# A nanobody against a DUF4326 protein, residue by residue

The surface this nanobody covers is mostly helical, with exposed tryptophans and leucines bordered by positively charged side chains and short loops. It belongs to a DUF4326 domain-containing protein from Cyanophyceae. Every structure and every effect on binding described here is predicted by computation, not measured.

Target sequence: MLKVVNGKRSGFIGKDVIYIGRANRYHCLSESVLRNQFVIGSDGNRDEVIEKYRRWLWLQVKAGLNGQNHQVFQEIVIISQLVKASAEIKLACYCVPEKCHGDVIKRCIEWMIESGI

Starting nanobody: EVQLVESGGGVVQPGGSLRLSCAASGFTISTGISYWYRQAAGIERELIARIDGGGTTTYVDSVKGRFTISRDNSENTMYLQMNSLRAEDTGLYYCAKILIGDEPFTSRKIWGQGTLVTVSS

The two are predicted to dock like this:
């Protein structure tokens, strides 16, 4: 089971918790390779930013499946393996209940598992 | 039209070897992920070997060290070399391919018709 959670409520760190955000000094969190590089405002509204992230992640995943094993693809594969092995994995961001790039990552992982990738 | 066609199945004694072929048409075998599955009578189809676009291979424990998946891009063909065959390897062998869609997180899996391997003691 894979969930997107608000790290302020559920924690940003833990055995089954994966931080997916930008570097955050106040919470002592290093930048995730899965962070959303697209910014609401300069890159569009929330929906547009999420769509840009969705297209970008898809390009990373396709490249990885074709042998270009980048850090982003490596992280996606690791999360997929953890989800297969565990009852619950949490993607921690700041956005819940608002939609965010975490929902895209969740859909990507679900697709990989459903497809037998 | 996309198609996978298996060949090379047959009857072999225990300890013997066979090489299965999976010829692809309508797409390039070298990109993305390709699979070999097998199905014994009355049992669900089992994944046995996998090769990704980078050439990384994985196998189920029951065939590790005995089976080798490979491909020849110039022939657009994938192979399964099967050595040290056992009676329990008897079954219908399928190749399969995930074709990746243009829309994010879409794909379809395509299958060959299968080739029969019988390991007769």
């Amino acid at each position: 089971m894979l969930k997107v959670v608000n790290g302020k409520r559920s924690g940003f760190i833990g055995k089954d918790v994966i931080y997916i955000g930008r570097a955050n000094r106040y919470h002592c969190l290093s930048e995730s390779v899965l962070r959303n590089q697209f910014v609401i405002g300069s890159d569009g509204n929330r929906d547009e930013v999420i769509e840009k992230y969705r297209r970008w992640l898809w390009l990373q995943v396709k490249a990885g499946l074709n042998g270009q094993n980048h850090q982003v693809f490596q992280e996606i594969v690791i999360i997929s393996q953890l989800v297969k092995a565990s009852a619950e994995i949490k993607l921690a961001c700041y956005c819940v209940p608002e939609k965010c790039h975490g929902d895209v990552i969740k859909r990507c992982i679900e697709w990989m598992i459903e497809s037998g990738i | 039209e996309v198609q996978l066609v298996e060949s090379g199945g047959g009857v072999v004694q225990p300890g013997g070897s066979l090489r299965l072929s999976c010829a692809a048409s309508g797409f390039t075998i070298s990109t993305g992920i390709s699979y070999w599955y097998r199905q014994a009578a009355g049992i669900e189809r089992e994944l046995i070997a996998r090769i990704d676009g980078g050439g990384t291979t994985t196998y189920v424990d029951s065939v590790k060290g005995r089976f080798t998946i490979s491909r020849d891009n110039s022939e657009n063909t994938m192979y399964l070399q099967m050595n040290s065959l056992r009676a329990e390897d008897t079954g219908l062998y399928y190749c399969a391919k995930i074709l990746i869609g243009d829309e994010p997180f879409t794909s379809r899996k395509i299958w060959g018709q299968g080739t029969l391997v019988t390991v007769s003691s």

Numbering runs sequentially along each chain and follows no antibody scheme. Of the binder's three recognition loops, CDR3 supplies most of the starting interface. Its Ile100 and Phe105 both lie against target Trp58 and Trp111, and its Glu103 forms a salt bridge with target Arg55. CDR1 and CDR2 reach target Leu65, Asn66, Gly116 and Ile117. Each step is made from, and compared with, the parent sequence, meaning the best design so far.

## Step 1: binder positions 50 and 104

Arg50Val with Pro104Tyr leaves predicted binding about unchanged, so the parent sequence stays. Valine gives up arginine's marginal contact with target Ile117. Tyrosine keeps proline's packing against target Arg54, Arg55 and Trp58 and adds a hydrogen bond to target Glu51. However, binder Glu103 loses its salt bridge and binder Asp102 its backbone hydrogen bond to target Trp58, so gains and losses may cancel.

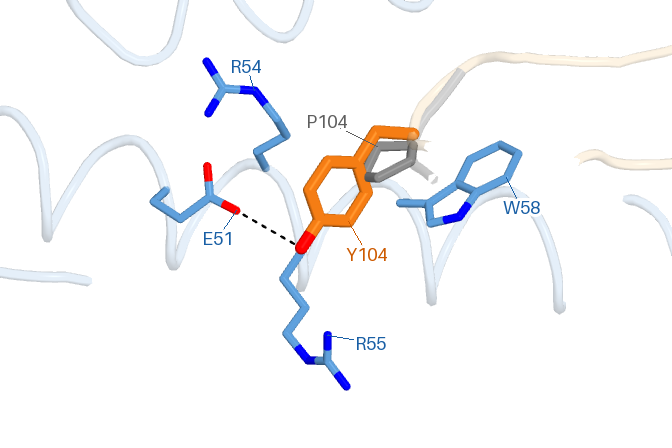
Pro104Tyr, with the old side chain gray, the new one orange, and target Glu51, Arg54, Arg55 and Trp58 blue. Here and below, any dashes link polar atoms that lie close in one sampled model; the description keeps to bonds found in a majority of the models.

## Step 2: binder positions 33 and 100

With Ile33Val and Ile100Leu, the modelled interface improves, and both are carried forward. Isoleucine at 33 rests against target Leu65 and Ile117, whereas the shorter valine only grazes Leu65. Leucine at 100 keeps the same target partners: Trp58, Lys62, Leu65 and Trp111. Branching farther from the backbone may suit this patch, but the contacts do not reveal which replacement helps.

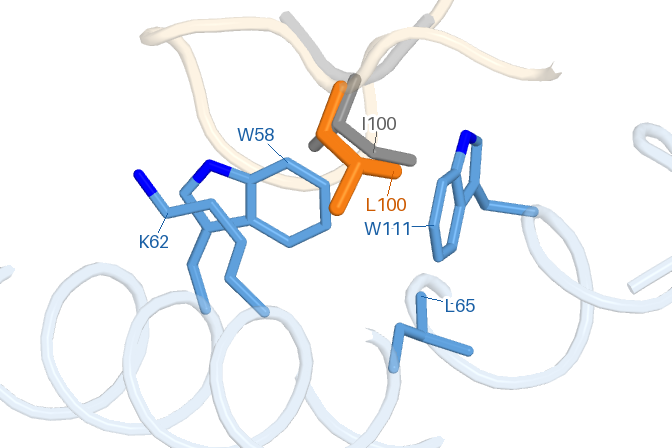
Ile100Leu among target Trp58, Lys62, Leu65 and Trp111.

## Step 3: binder positions 53 and 100

Gly53Leu and Leu100Phe lower predicted affinity and are dropped. Glycine's backbone hydrogen bond to the backbone of target Leu65 gives way to leucine packing against target Asn66. Phenylalanine keeps the partners of position 100, but binder Gly101 and Asp102 lose their backbone bonds to target Trp58, perhaps because the bulkier ring displaces the loop.

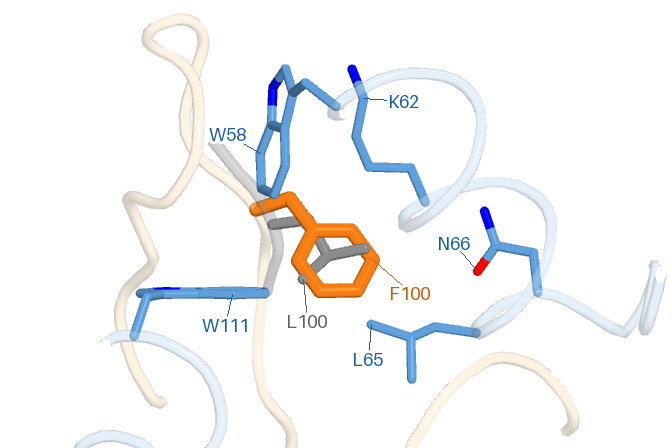
Leu100Phe with target Trp58, Lys62, Leu65, Asn66 and Trp111.

## Step 4: binder positions 104 and 109

Pro104Lys plus Lys109Tyr makes predicted binding much weaker, and neither is kept. Lysine at 104 bonds to target Trp58 through its backbone but lacks proline's packing there and against target Arg54 and Arg55. A positive charge near those arginines is also plausibly unfavorable. Tyrosine at 109 turns a faint contact with target Ser115 into packing and a hydrogen bond, without rescuing the pair.

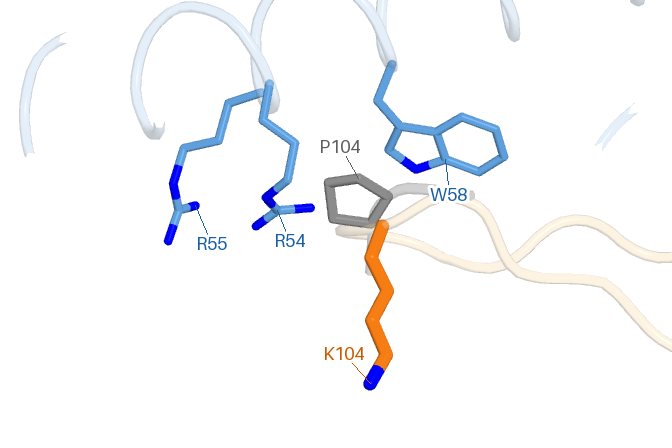
Pro104Lys beside target Arg54, Arg55 and Trp58.

## Step 5: binder positions 104 and 105

When Pro104Tyr accompanies Phe105Leu, the modelled interaction gets weaker, and the parent sequence stands. Tyrosine leaves target Arg55 and reaches target Val104. Leucine still meets both target tryptophans and adds target Arg107, but misses target Leu57 and Val104, suggesting that it fills less of the space the ring occupies. Binder Ser107 also loses its hydrogen bonds to target Trp111 and Ser115.

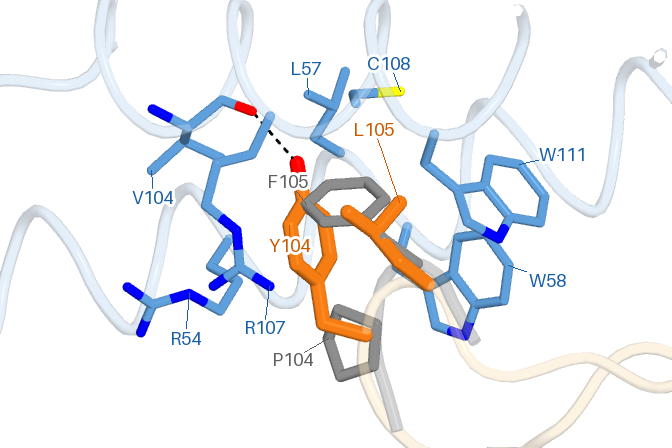
Phe105Leu and Pro104Tyr with target Arg54, Leu57, Trp58, Val104, Arg107, Cys108 and Trp111.

## Step 6: binder positions 98 and 107

Ile98Phe and Ser107Pro reduce predicted binding and are set aside. Phenylalanine adds target Trp111 to the packing against target Ser115 and Ile117. Proline stays against Trp111 but, having neither a hydroxyl nor a backbone NH, loses serine's hydrogen bonds, a likely cost. Binder Tyr35 also loses its bond to the backbone of target Gly116.

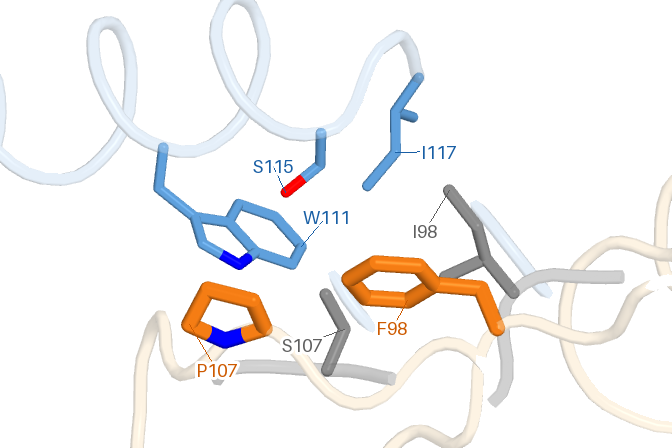
Ile98Phe and Ser107Pro near target Trp111, Ser115 and Ile117.

## Step 7: binder positions 100 and 107

With Leu100Ile and Ser107Pro, the modelled interface deteriorates sharply, so both are discarded. Isoleucine here fails to reach target Leu65, and proline again removes serine's hydrogen bonds. Both proline designs also lose the bond from binder Tyr35 to target Gly116 and the packing of binder Phe105 against target Val104, hinting that the disturbance spreads beyond position 107.

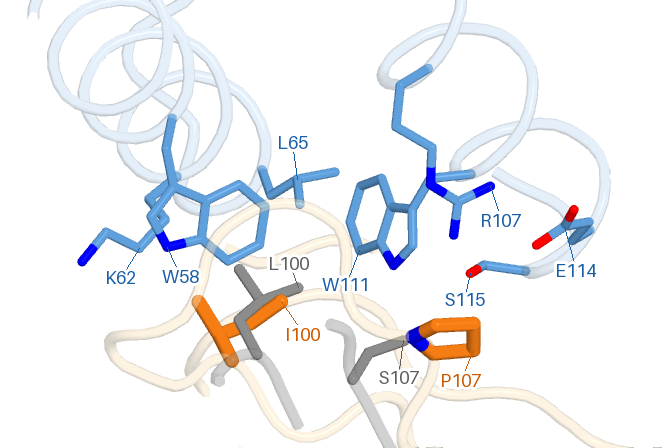
Leu100Ile and Ser107Pro with target Trp58, Lys62, Leu65, Trp111 and Ser115 among the residues drawn.

## Step 8: binder positions 28 and 98

Thr28Ser together with Ile98Leu gives higher predicted affinity, and this design becomes the parent sequence. Position 28 has no lasting target contact before or after. Leucine at 98 keeps target Ser115 and Ile117 and gains target Trp111. Nearby, binder Tyr35 moves its hydrogen bond to the backbone of target Ser115, while binder Arg50 bonds to that of target Gly116. The added packing may help, though this step does not isolate it, and phenylalanine also reaches Trp111 in step 6.

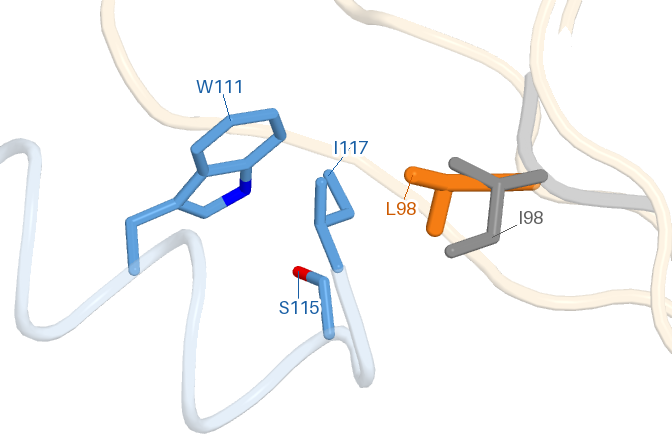
Ile98Leu beside target Trp111, Ser115 and Ile117.

## Step 9: binder positions 53 and 54

After Gly53Leu and Gly54Lys, predicted binding is greatly reduced, and neither is retained. Leucine touches target Leu65 but forfeits glycine's backbone bond to it. Lysine finds no steady partner, where glycine brushes target Leu65, Asn66 and Gly67. Binder Gly32 also loses its backbone bond to target Asn66. This turn may depend on glycine's small size or conformational freedom.

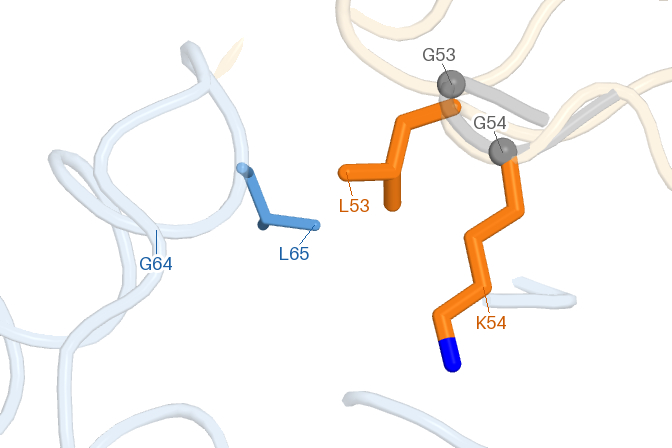
Gly53Leu and Gly54Lys near target Gly64 and Leu65, with the old binder laid onto the new pose.

## Step 10: binder positions 98 and 104

Leu98Tyr and Pro104Tyr give much lower predicted affinity, leaving the parent sequence in place. Tyrosine at 98 bonds to the backbone of target Ser115 but loses target Trp111. Tyrosine at 104 keeps proline's partners and adds target Glu51, much as in step 1. Since that step is neutral, suspicion falls on the large polar ring at 98, without proof.

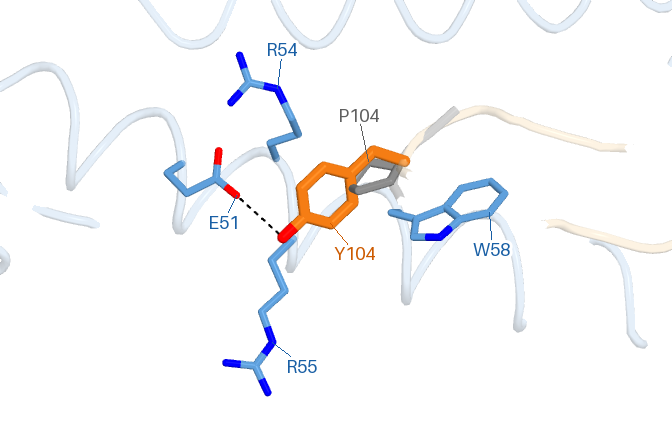
Pro104Tyr with target Glu51, Arg54, Arg55 and Trp58.

## Step 11: binder positions 31 and 106

With Thr31Ser and Thr106Leu, predicted binding is essentially unchanged, and neither is adopted. Before and after, position 31 only skims target Asn66, and position 106 the target tryptophans, which may explain the tolerance. Binder Asp102 gains a salt bridge to target Lys62, while binder Leu100 slips off target Leu65.

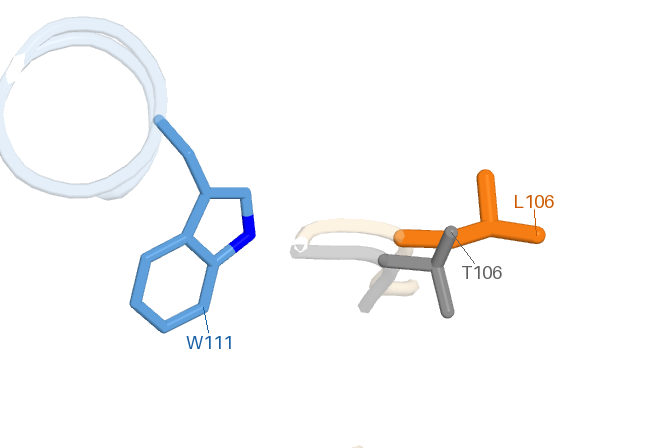
Thr106Leu near target Trp111.

## Step 12: binder positions 35 and 50

Tyr35Ile combined with Arg50Lys weakens the modelled interaction, and the pair is dropped. Isoleucine loses both tyrosine's bond to target Ser115 and its packing against target Gly116. Arginine bonds to that glycine's backbone and lies against target Ile117, whereas lysine makes only glancing contact with them. A looser hold on the target's chain end probably contributes.

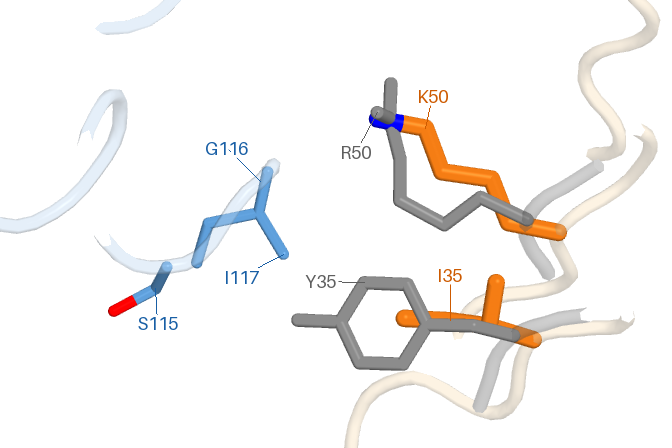
Arg50Lys and Tyr35Ile beside target Ser115, Gly116 and Ile117.

## Step 13: binder positions 32 and 50

Gly32Ser and Arg50Leu make predicted binding stronger, and both enter the parent sequence. Serine preserves the backbone bond to target Asn66. Leucine gives up arginine's bond to target Gly116 and most of its contact with target Ile117, against which binder Val33 now settles. It also removes a positive charge close to target Lys84. Relief of repulsion is plausible but unproven, since removing the charge in step 1, with a different partner replacement, brings no net gain.

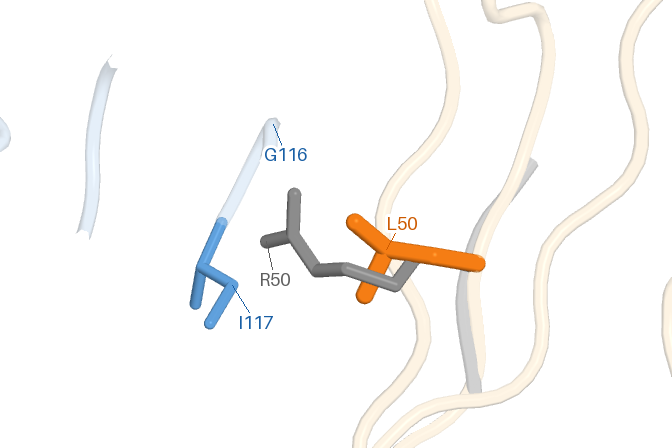
Arg50Leu near target Gly116 and Ile117.

## Step 14: binder positions 53 and 109

Under Gly53Thr and Lys109Leu, the modelled interface deteriorates markedly, and neither is kept. Threonine still bonds to the backbone of target Leu65, but glycine's backbone-to-backbone pairing is gone, as is the bond from binder Ser32 to target Asn66. Leucine at 109 loses the hydrogen bond that lysine by now makes to the backbone of target Ser115. Either replacement could be responsible.

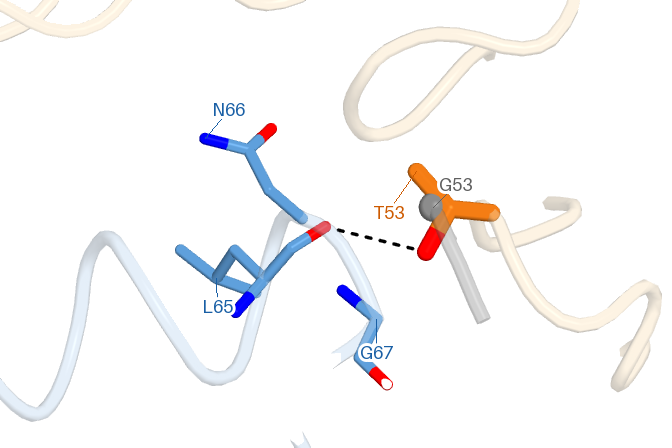
Gly53Thr beside target Leu65, Asn66 and Gly67.

## Step 15: binder positions 50 and 105

Leu50Thr with Phe105Ile leaves predicted affinity far lower, so the parent sequence stays. Position 50 remains at the fringe, near target Gly116. Phenylalanine lies against target Leu57, Trp58, Val104, Arg107, Cys108 and Trp111, while isoleucine holds none of them steadily. Vacating this largely hydrophobic patch is the likeliest cause.

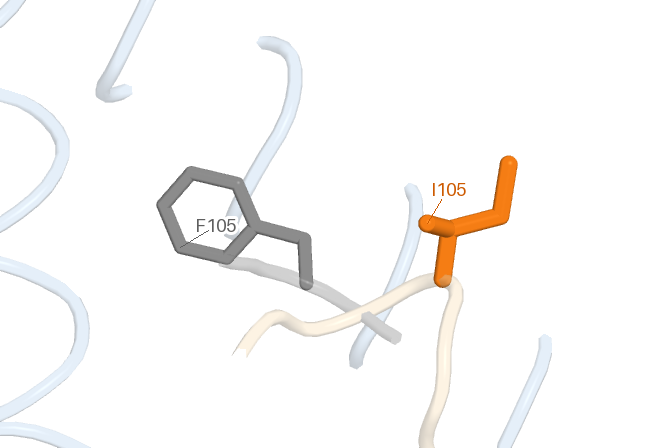
Phe105Ile, with the old binder laid onto the new pose and no target residue close enough to draw.

## Step 16: binder positions 29 and 54

Ile29Leu and Gly54Arg make no appreciable difference to predicted binding and are not carried forward. Neither residue at 29 engages the target. Arginine replaces glycine's faint contacts with packing against target Gly67, Asn69 and Phe73 and a hydrogen bond to Asn69. The cost of ordering and partly desolvating a long charged side chain may offset these gains.

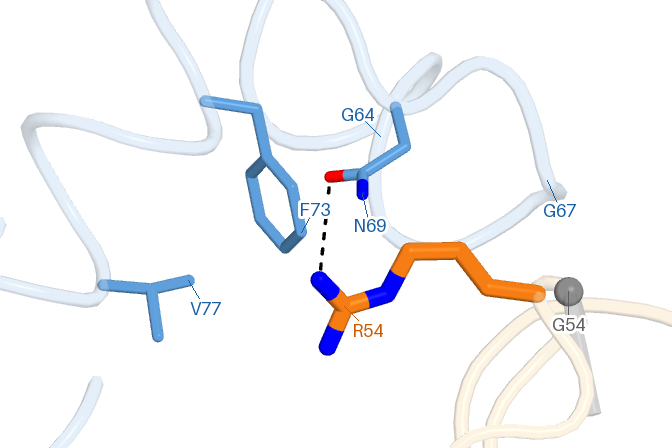
Gly54Arg with target Gly64, Gly67, Asn69, Phe73 and Val77.

## Step 17: binder positions 53 and 98

With Gly53Tyr and Leu98Pro, the modelled interaction gets much weaker, and both are discarded. The binder shifts on the target, and neither new residue makes a lasting contact. Position 53 loses its backbone bond to target Leu65, and position 98 its packing against target Trp111 and Ser115. Bulk in the turn and proline's backbone restraint could each disturb the fit.

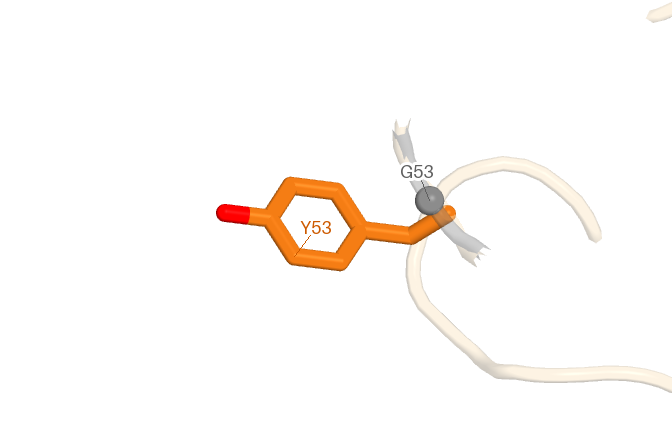
Gly53Tyr, with the old binder laid onto the new pose and no target residue near enough to show.

## Step 18: binder positions 32 and 35

Ser32Ile plus Tyr35Leu strongly reduces predicted binding, and the parent sequence is retained. Isoleucine stays near target Asn66 without serine's backbone bond, and leucine cannot replace tyrosine's bond to target Ser115. Binder Val33 also leaves target Ile117, and binder Leu98 leaves target Trp111, suggesting that CDR1 helps seat the neighboring hydrophobic residues.

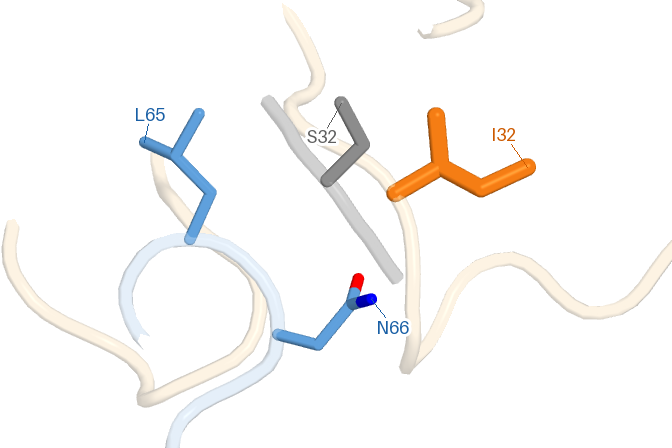
Ser32Ile beside target Leu65 and Asn66.

## The resulting design

The best design comes from step 13 and carries Thr28Ser, Gly32Ser, Ile33Val, Arg50Leu, Ile98Leu and Ile100Leu. Its predicted binding is much stronger than that of the starting nanobody, and its interface is modelled with confidence.

Final sequence: EVQLVESGGGVVQPGGSLRLSCAASGFSISTSVSYWYRQAAGIERELIALIDGGGTTTYVDSVKGRFTISRDNSENTMYLQMNSLRAEDTGLYYCAKLLLGDEPFTSRKIWGQGTLVTVSS

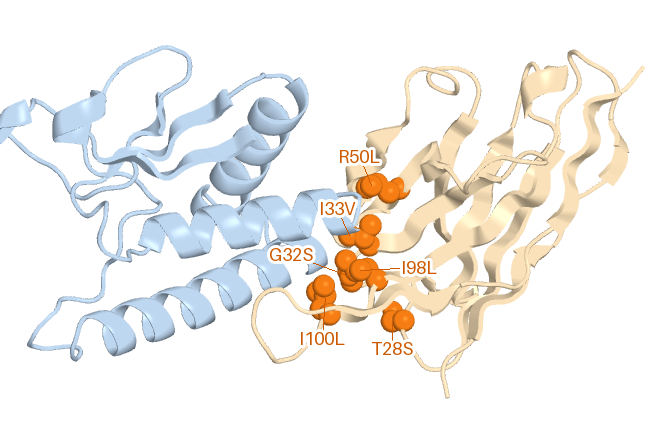
The whole final complex, with the target pale blue, the binder pale orange, and side chains that differ from the start as orange spheres.

## What this target wants from a binder

The predictions favor a hydrophobic CDR3 fitted around target Trp58 and Trp111, with phenylalanine at binder position 105 and leucines at 98 and 100. Binder Pro104 and the negatively charged Glu103 suit the edge formed by target Arg54 and Arg55.

Around that core, they favor keeping hydrogen bonds: binder Gly53 to target Leu65, the backbone of a small residue at 32 to target Asn66, binder Tyr35 and Lys109 to target Ser115, and binder Ser107 to target Trp111. Uncharged leucine appears to suit binder position 50, where arginine sits near target Lys84.

Because the replacements come in pairs, individual preferences remain inferences. In the binder, the predictions argue against replacing Gly53, putting aromatic rings at 98 or 100, proline at 98 or 107, lysine at 104, or aliphatic side chains at 35 or 105. Extra contacts at the rim bring no evident predicted gain, so the core packing and its surrounding hydrogen bonds come first.